User: How does a small helical binder grip a surface where greasy side chains lie among both positive and negative charges? The target is a structural protein from an unclassified Caudoviricetes virus.

Target: MSSLPEVKDALYSHLLTLWADKTPVVLDNEANNSEPAEWIRAVIIPLDGAQTTLGRRGNRKYTRAGTIIVSVFTKRGEGSAQADKWAEEIRGMFEGNRVGPAWFLECEVRSIGEDGSYYQVNVDCTFNYEEMK

Starting binder: LRSRRELEDFRARINRVLERKKEEQSKEEALNFLDLMIEYWENKIRDDGEDYRENPSISPRAYREWLELAEEILRELQRMRRELAAQ

The predicted pose of the binder on its target:
Amino acid sequence: MSSLPEVKDALYSHLLTLWADKTPVVLDNEANNSEPAEWIRAVIIPLDGAQTTLGRRGNRKYTRAGTIIVSVFTKRGEGSAQADKWAEEIRGMFEGNRVGPAWFLECEVRSIGEDGSYYQVNVDCTFNYEEMK
Amino acid sequence: LRSRRELEDFRARINRVLERKKEEQSKEEALNFLDLMIEYWENKIRDDGEDYRENPSISPRAYREWLELAEEILRELQRMRRELAAQ
Repeated sequence: MSSLPEVKDALYSHLLTLWADKTPVVLDNEANNSEPAEWIRAVIIPLDGAQTTLGRRGNRKYTRAGTIIVSVFTKRGEGSAQADKWAEEIRGMFEGNRVGPAWFLECEVRSIGEDGSYYQVNVDCTFNYEEMK
Repeated sequence: LRSRRELEDFRARINRVLERKKEEQSKEEALNFLDLMIEYWENKIRDDGEDYRENPSISPRAYREWLELAEEILRELQRMRRELAAQ
């Protein structure tokens, strides 16, 4: 069984491994960096109201949910193709997969649009994991 | 809250993911996804049934309706898995 910090470590490690330094990556609680041409940001948000189940073999299991939101930033004014391509790659990393203690169903790719120096696309990946109490 | 509408929405999401796995990845990745979903629903039916018996939070009629839908989804996943594996 797993805790939220363990789940977060697994999900971030999975992303970093598969992204393979294609761009700078900013994870939650990191300080600002210089403005690179392209970069991604990831944040994990626990979801309230997670469903619980009664345990088995003398233990109780609880199913918790959360979302990892990966934001892709590409240079403004160059169209959406690179950001869309990277967003689809990131969706494929999570959607319908087990990653460590967590599992994912459908992920959503959402275009945010141009803001400041960047064009932005988000990938919202909701996951579940089991926790014992 | 578990309702027929929520379960059917979940079914639609399963189908969308399955089709993307087949189109964009591989048959093996699609089979792995089906195995994950079968495991999920087997565990859900067992664990929610145990929870219902110990501390019912819904009527017996609502539970039976949910169970019927959940078992239908599980049977459909198992059928999809068999059919895909045979290709």

Model: It has to cover the nonpolar groups while giving nearby charges a partner or access to water. Here the binder's first two helices meet the target's Trp103 and Leu105, with Arg91, Glu95, Arg98 and Glu106 around them. All structures and binding effects described here are computed, not measured. A variant becomes the working design only if it improves the prediction.

User: What do Lys21→Arg, Glu29→Phe, Asp48→Asn and Glu54→Asp do to the starting binder?

Model: The modelled interaction gets much weaker, and no reliable pose emerges. Lys21 in the first helix normally lies against the target's Gly96 and hydrogen-bonds to Asn97 and the Glu95 backbone. Arginine's broader tip may not fit, though the other replacements could contribute.

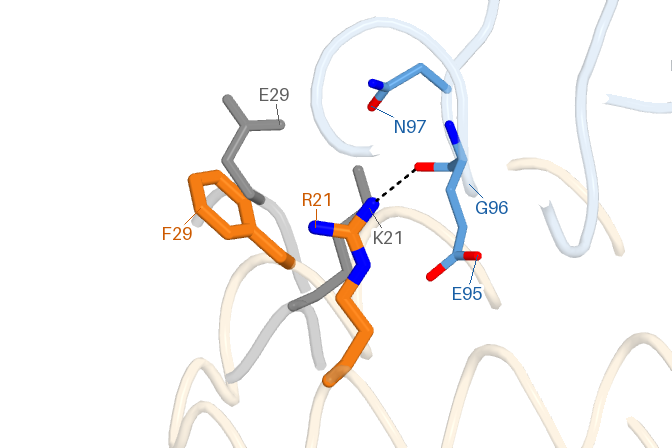
Lys21→Arg and Glu29→Phe near the target's Glu95, Gly96 and Asn97, with old side chains gray, new ones orange and target residues blue. Dashes in these pictures mark polar contacts in a single prediction; only those that persist from model to model count as bonds in the text.

User: And Ile14→Val, Glu39→Arg, Asp47→Arg and Glu50→Asp?

Model: These weaken the modelled interaction. On the second helix, position 39 loses its salt bridge to the target's Arg98. Arg47 pairs with the target's Glu130 but puts positive charge beside Lys61, formerly Asp47's partner. The charge reversals probably outweigh Val14's closer contact with the target's Leu105.

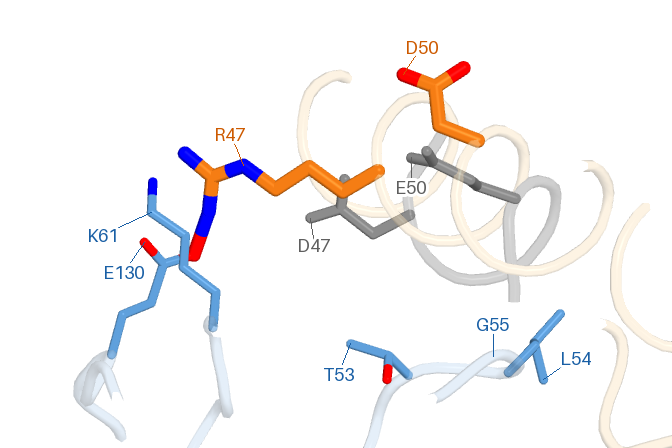
Asp47→Arg and Glu50→Asp with the target's Leu54, Lys61 and Glu130.

User: What about Arg20→Phe, Gln25→Leu, Glu50→Asp and Asp51→Ser?

Model: The modelled interaction is far weaker, leaving the binder's placement uncertain. Arg20 forms a salt bridge with the target's Glu95 that phenylalanine cannot supply, a plausible cause since the other positions make little contact.

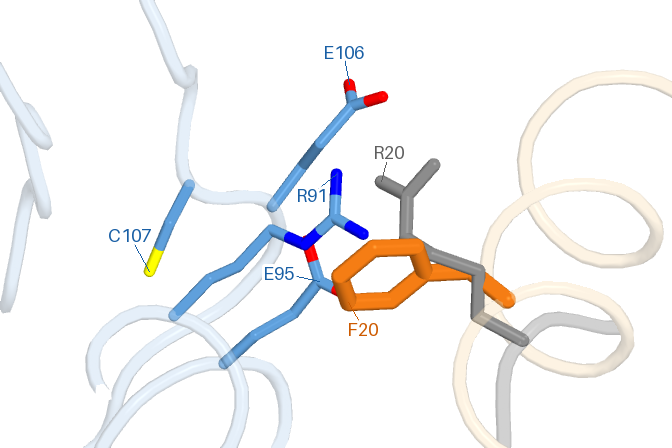
Arg20→Phe, overlaid on the earlier pose, by the target's Arg91, Glu95 and Glu106.

User: How do Arg13→Lys and Asp48→Asn fare?

Model: The modelled interaction gets stronger, making this the working design. Lys13 gives up arginine's salt bridge to the target's Glu106 but rests against both that residue and Leu105, while Asn48 settles against the target's Leu54. The added packing may explain the gain.

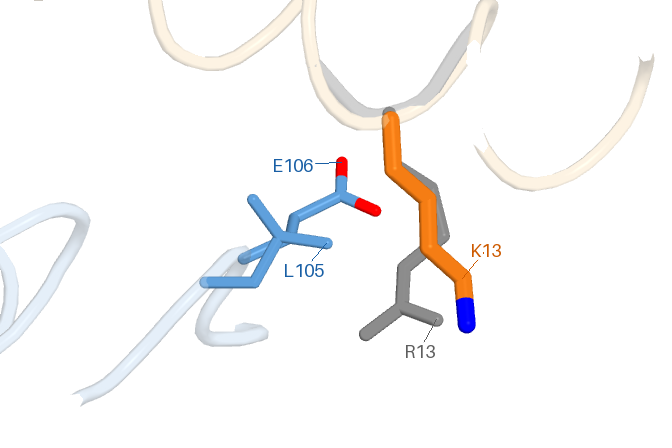
Arg13→Lys beside the target's Leu105 and Glu106.

User: What happens with Lys21→Thr and Glu50→Lys?

Model: A much weaker modelled interaction results, without a dependable pose. Glu50 has no lasting target contact, so suspicion falls on threonine, probably too short to reproduce Lys21's hydrogen bonds.

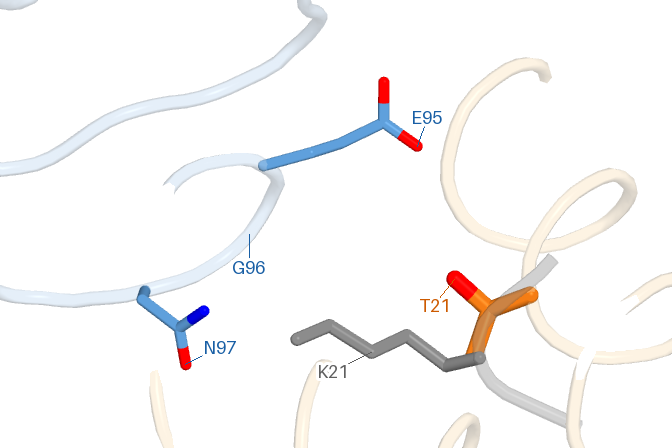
Lys21→Thr near the target's Glu95, Gly96 and Asn97.

User: And Lys13→Arg, Asn15→Asp, Tyr40→Trp and Glu72→Arg?

Model: The modelled interaction weakens sharply. Yet Arg13 regains its salt bridge to the target's Glu106, Trp40 keeps tyrosine's contact with the target's Trp103, and positions 15 and 72 stay off the interface. The contacts do not explain the loss.

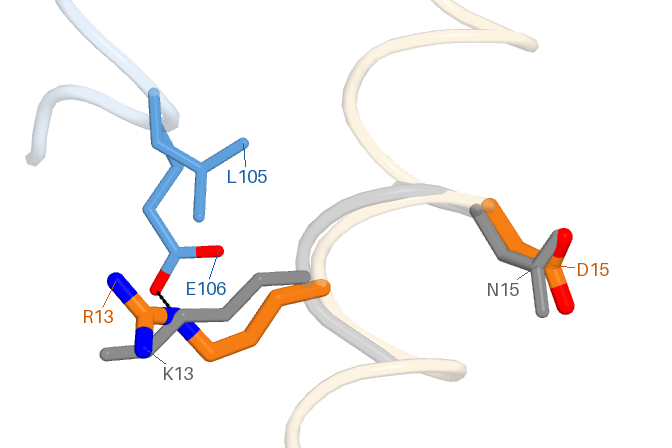
Lys13→Arg and Asn15→Asp with the target's Leu105 and Glu106.

User: What comes of Arg2→Met, Ser3→Thr, Trp41→Phe and Asp51→Glu?

Model: They strengthen the modelled interaction and enter the working design. Glu51 lies against the target's Leu54, dropping the hydrogen bonds Asp51 had made to Thr53 and the Leu54 backbone. The other new residues make no persistent target contact, so the benefit has no evident source at the interface.

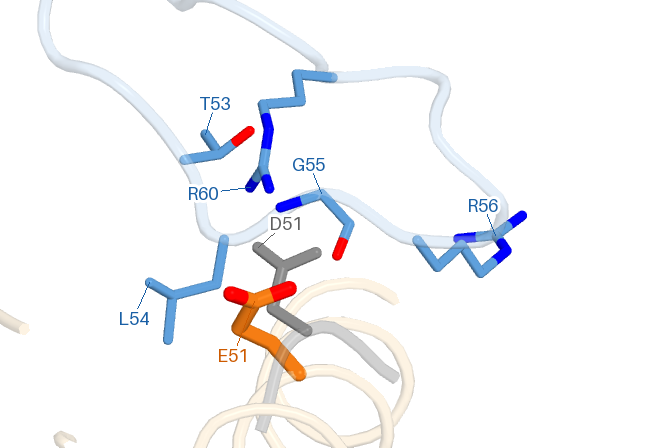
Asp51→Glu beside the target's Thr53, Leu54 and Arg56.

User: Suppose we take Lys21→Leu, Glu24→Arg, Leu36→Tyr and Asp47→Glu?

Model: The modelled interaction becomes far weaker. Leu21 cannot make lysine's hydrogen bonds and only grazes the target's Glu95. Arg24 switches salt-bridge partners from the target's Arg91 to Glu95, Tyr36 loses touch with the target's Asn97, and Glu47 keeps the bridge to Lys61. New contacts elsewhere apparently fail to compensate.

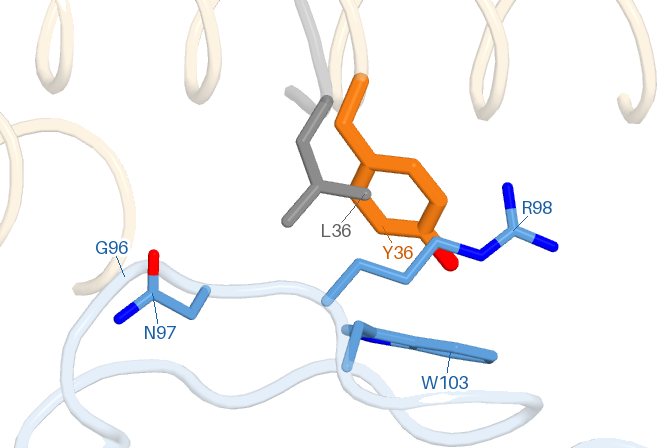
Leu36→Tyr by the target's Asn97, Arg98 and Trp103.

User: What about Tyr40→Val and Asn43→Asp?

Model: The modelled interaction is essentially unchanged, so the working design stays. Valine still reaches the target's Trp103, suggesting that an aromatic ring is unnecessary there. Neither residue at 43 engages the target.

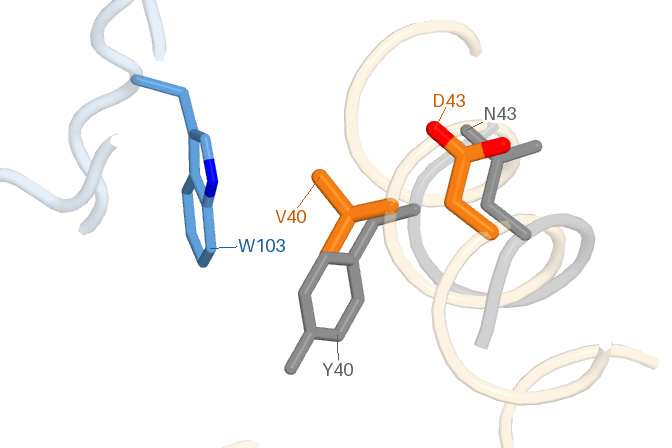
Tyr40→Val and Asn43→Asp with the target's Trp103.

User: And Leu1→Phe, Val17→Thr, Arg46→Tyr and Glu51→Asp?

Model: Together they make the modelled interaction much weaker. Val17 sits against the target's Glu95, Leu105 and Glu106; Thr17 keeps the Leu105 packing and hydrogen-bonds to the Glu106 backbone instead. A hydroxyl may suit this spot poorly, despite Phe1 reaching the target's Leu54 and Asp51 pairing with its Arg56.

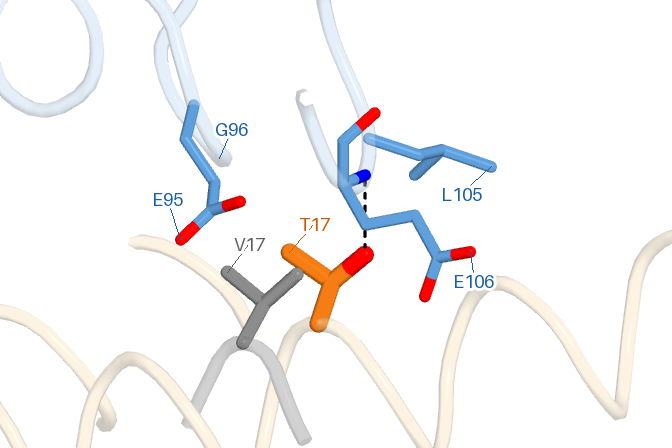
Val17→Thr among the target's Glu95, Leu105 and Glu106.

User: How about Phe10→Tyr, Arg16→Leu, Glu29→Ala and Glu39→Lys?

Model: The modelled interaction gets considerably weaker. Leu16 cannot keep the salt bridge to the target's Glu106, nor Lys39 the one to Arg98, and Tyr10 retains the target's Leu105 but loses Trp103. The broken charge pairs are the likeliest explanation.

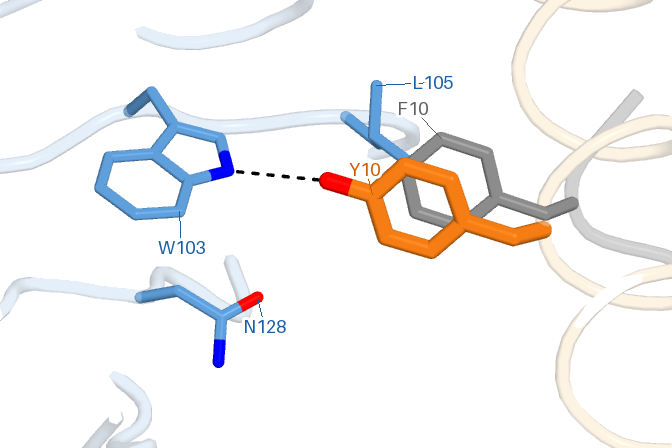
Phe10→Tyr near the target's Trp103 and Leu105.

User: What follows from Ile14→Ala, Val17→Leu, Phe33→Leu and Asn48→Thr?

Model: A large weakening of the modelled interaction, with no trustworthy pose. Val17 and Phe33 meet the target's Leu105 from different helices, and Phe33 also covers Gly96. The leucines preserve greasiness but alter shape, which may spoil that fit.

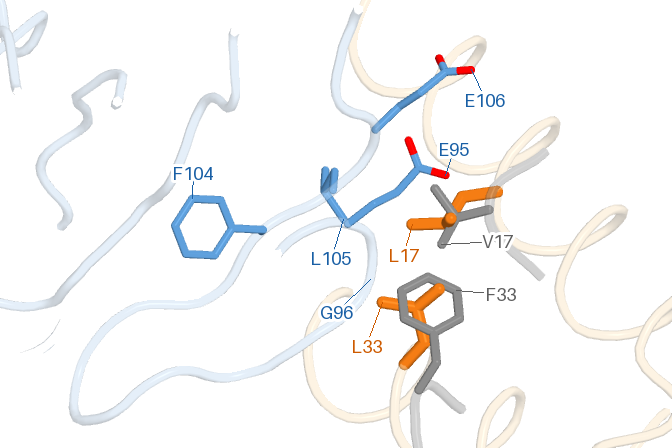
Val17→Leu and Phe33→Leu by the target's Gly96 and Leu105.

User: And Arg20→Leu, Lys21→Tyr, Glu50→Asp and Glu51→Ala?

Model: The modelled interaction is far weaker and the pose unresolved. In the working design, Arg20 pairs with the target's Glu95 and Glu106, next to Lys21's hydrogen bonds. Removing both positive charges probably strips this acidic patch of key partners.

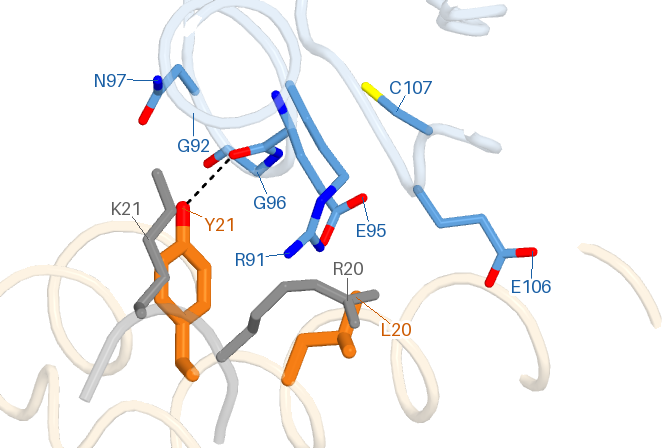
Arg20→Leu and Lys21→Tyr near the target's Glu95, Asn97 and Glu106.

User: What do Phe10→Trp, Phe33→Asn, Leu36→Ala and Glu51→Lys do?

Model: They greatly weaken the modelled interaction, and the binder finds no clear placement. Phe33 covers the target's Gly96 and Leu105, while Leu36 spans Asn97, Arg98 and Trp103. Smaller residues would likely leave that surface poorly covered.

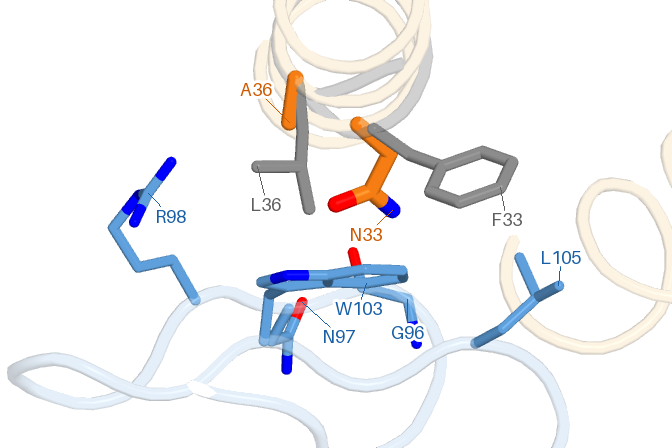
Leu36→Ala and Phe33→Asn, overlaid on the earlier pose, by the target's Gly96, Trp103 and Leu105.

User: What about Phe10→Glu and Ile58→Leu?

Model: The modelled interaction stays about level, and neither is kept. Glu10 merely brushes the target's Leu105, where phenylalanine lay against Leu105 and Trp103, so that ring seems dispensable. Loop position 58 stays clear of the target.

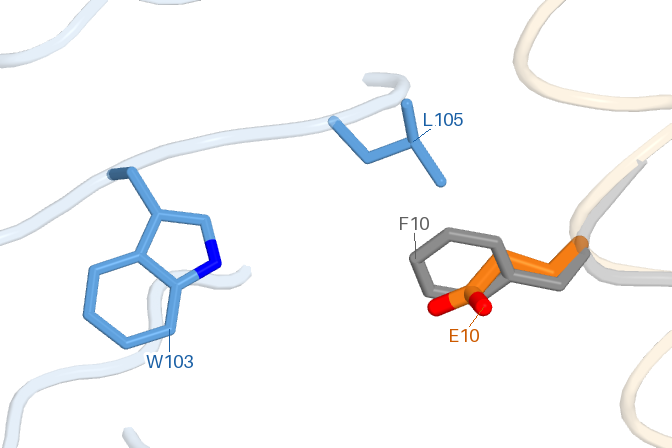
Phe10→Glu beside the target's Trp103 and Leu105.

User: And Ile14→Leu, Lys21→Tyr, Glu24→Gln and Leu36→Ala?

Model: Much weaker is the verdict on the modelled interaction, and the pose is unreliable. These replacements threaten Lys21's hydrogen bonds, Leu36's packing and Glu24's salt bridge to the target's Arg91 at once, so their effects cannot be separated.

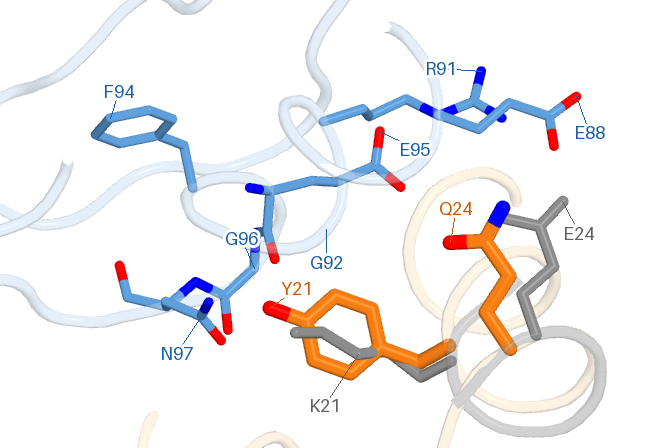
Lys21→Tyr and Glu24→Gln, overlaid on the earlier pose, near the target's Arg91, Glu95 and Asn97.

User: How do Phe10→Met, Glu24→Thr, Tyr40→Val and Trp66→Phe fare?

Model: The modelled interaction gets stronger, and the working design takes all four. Met10 keeps contact with the target's Leu105, which Ile14 now also presses against, and Val40 holds the target's Trp103. Thr24 gives up the Arg91 bridge, which thus appears optional, and Phe66 in the third helix is off the interface. Tighter packing may help, but no single replacement can be credited.

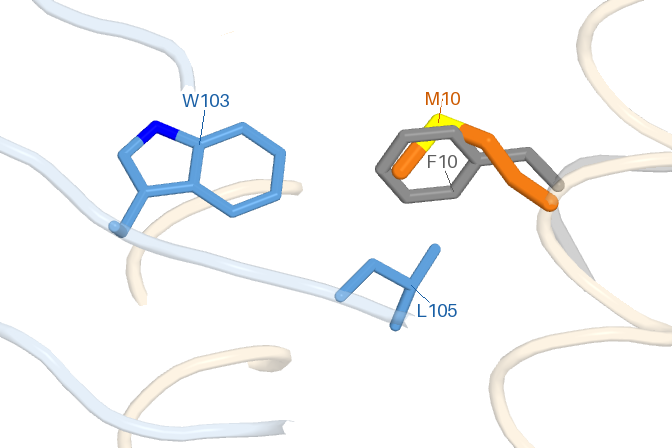
Phe10→Met by the target's Trp103 and Leu105.

User: Which design comes out best overall?

Model: That last one, whose modelled interaction is far stronger than the starting binder's, with a confidently predicted interface.

Its sequence: LMTRRELEDMRAKINRVLERKKETQSKEEALNFLDLMIEVFENKIRDNGEEYRENPSISPRAYREFLELAEEILRELQRMRRELAAQ

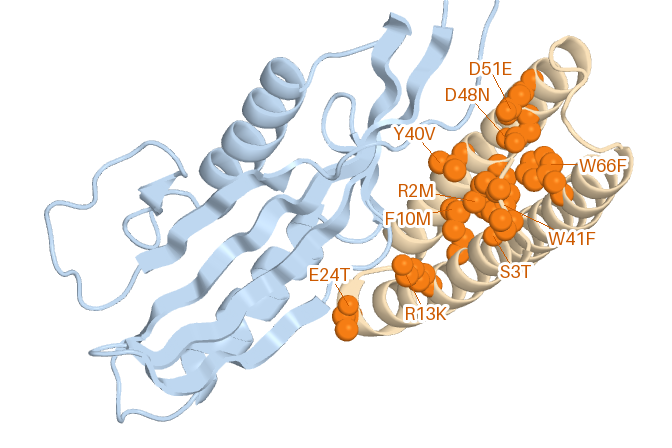
The final complex, with the target pale blue, the binder pale orange and side chains that differ from the start as orange spheres.

User: So what does this target want from a binder?

Model: The predictions favor close nonpolar cover over the target's Gly96, Trp103 and Leu105, centered on the binder's Val17, Phe33, Leu36 and Met37. Met10, Lys13, Ile14 and Val40 add packing, and positions 10 and 40 need no ring.

Around that core, they favor positive Arg16 and Arg20 facing the target's Glu106 and Glu95, acidic Glu39 and Asp47 facing its Arg98 and Lys61, and Lys21 hydrogen-bonding to its Asn97 and the Glu95 backbone. Every variant replacing Lys21 is predicted to be much weaker.

Because replacements come in groups, these are inferences, but the predictions argue against replacing Lys21, removing or reversing those paired charges, and reshaping or adding polarity to positions 17, 33 and 36.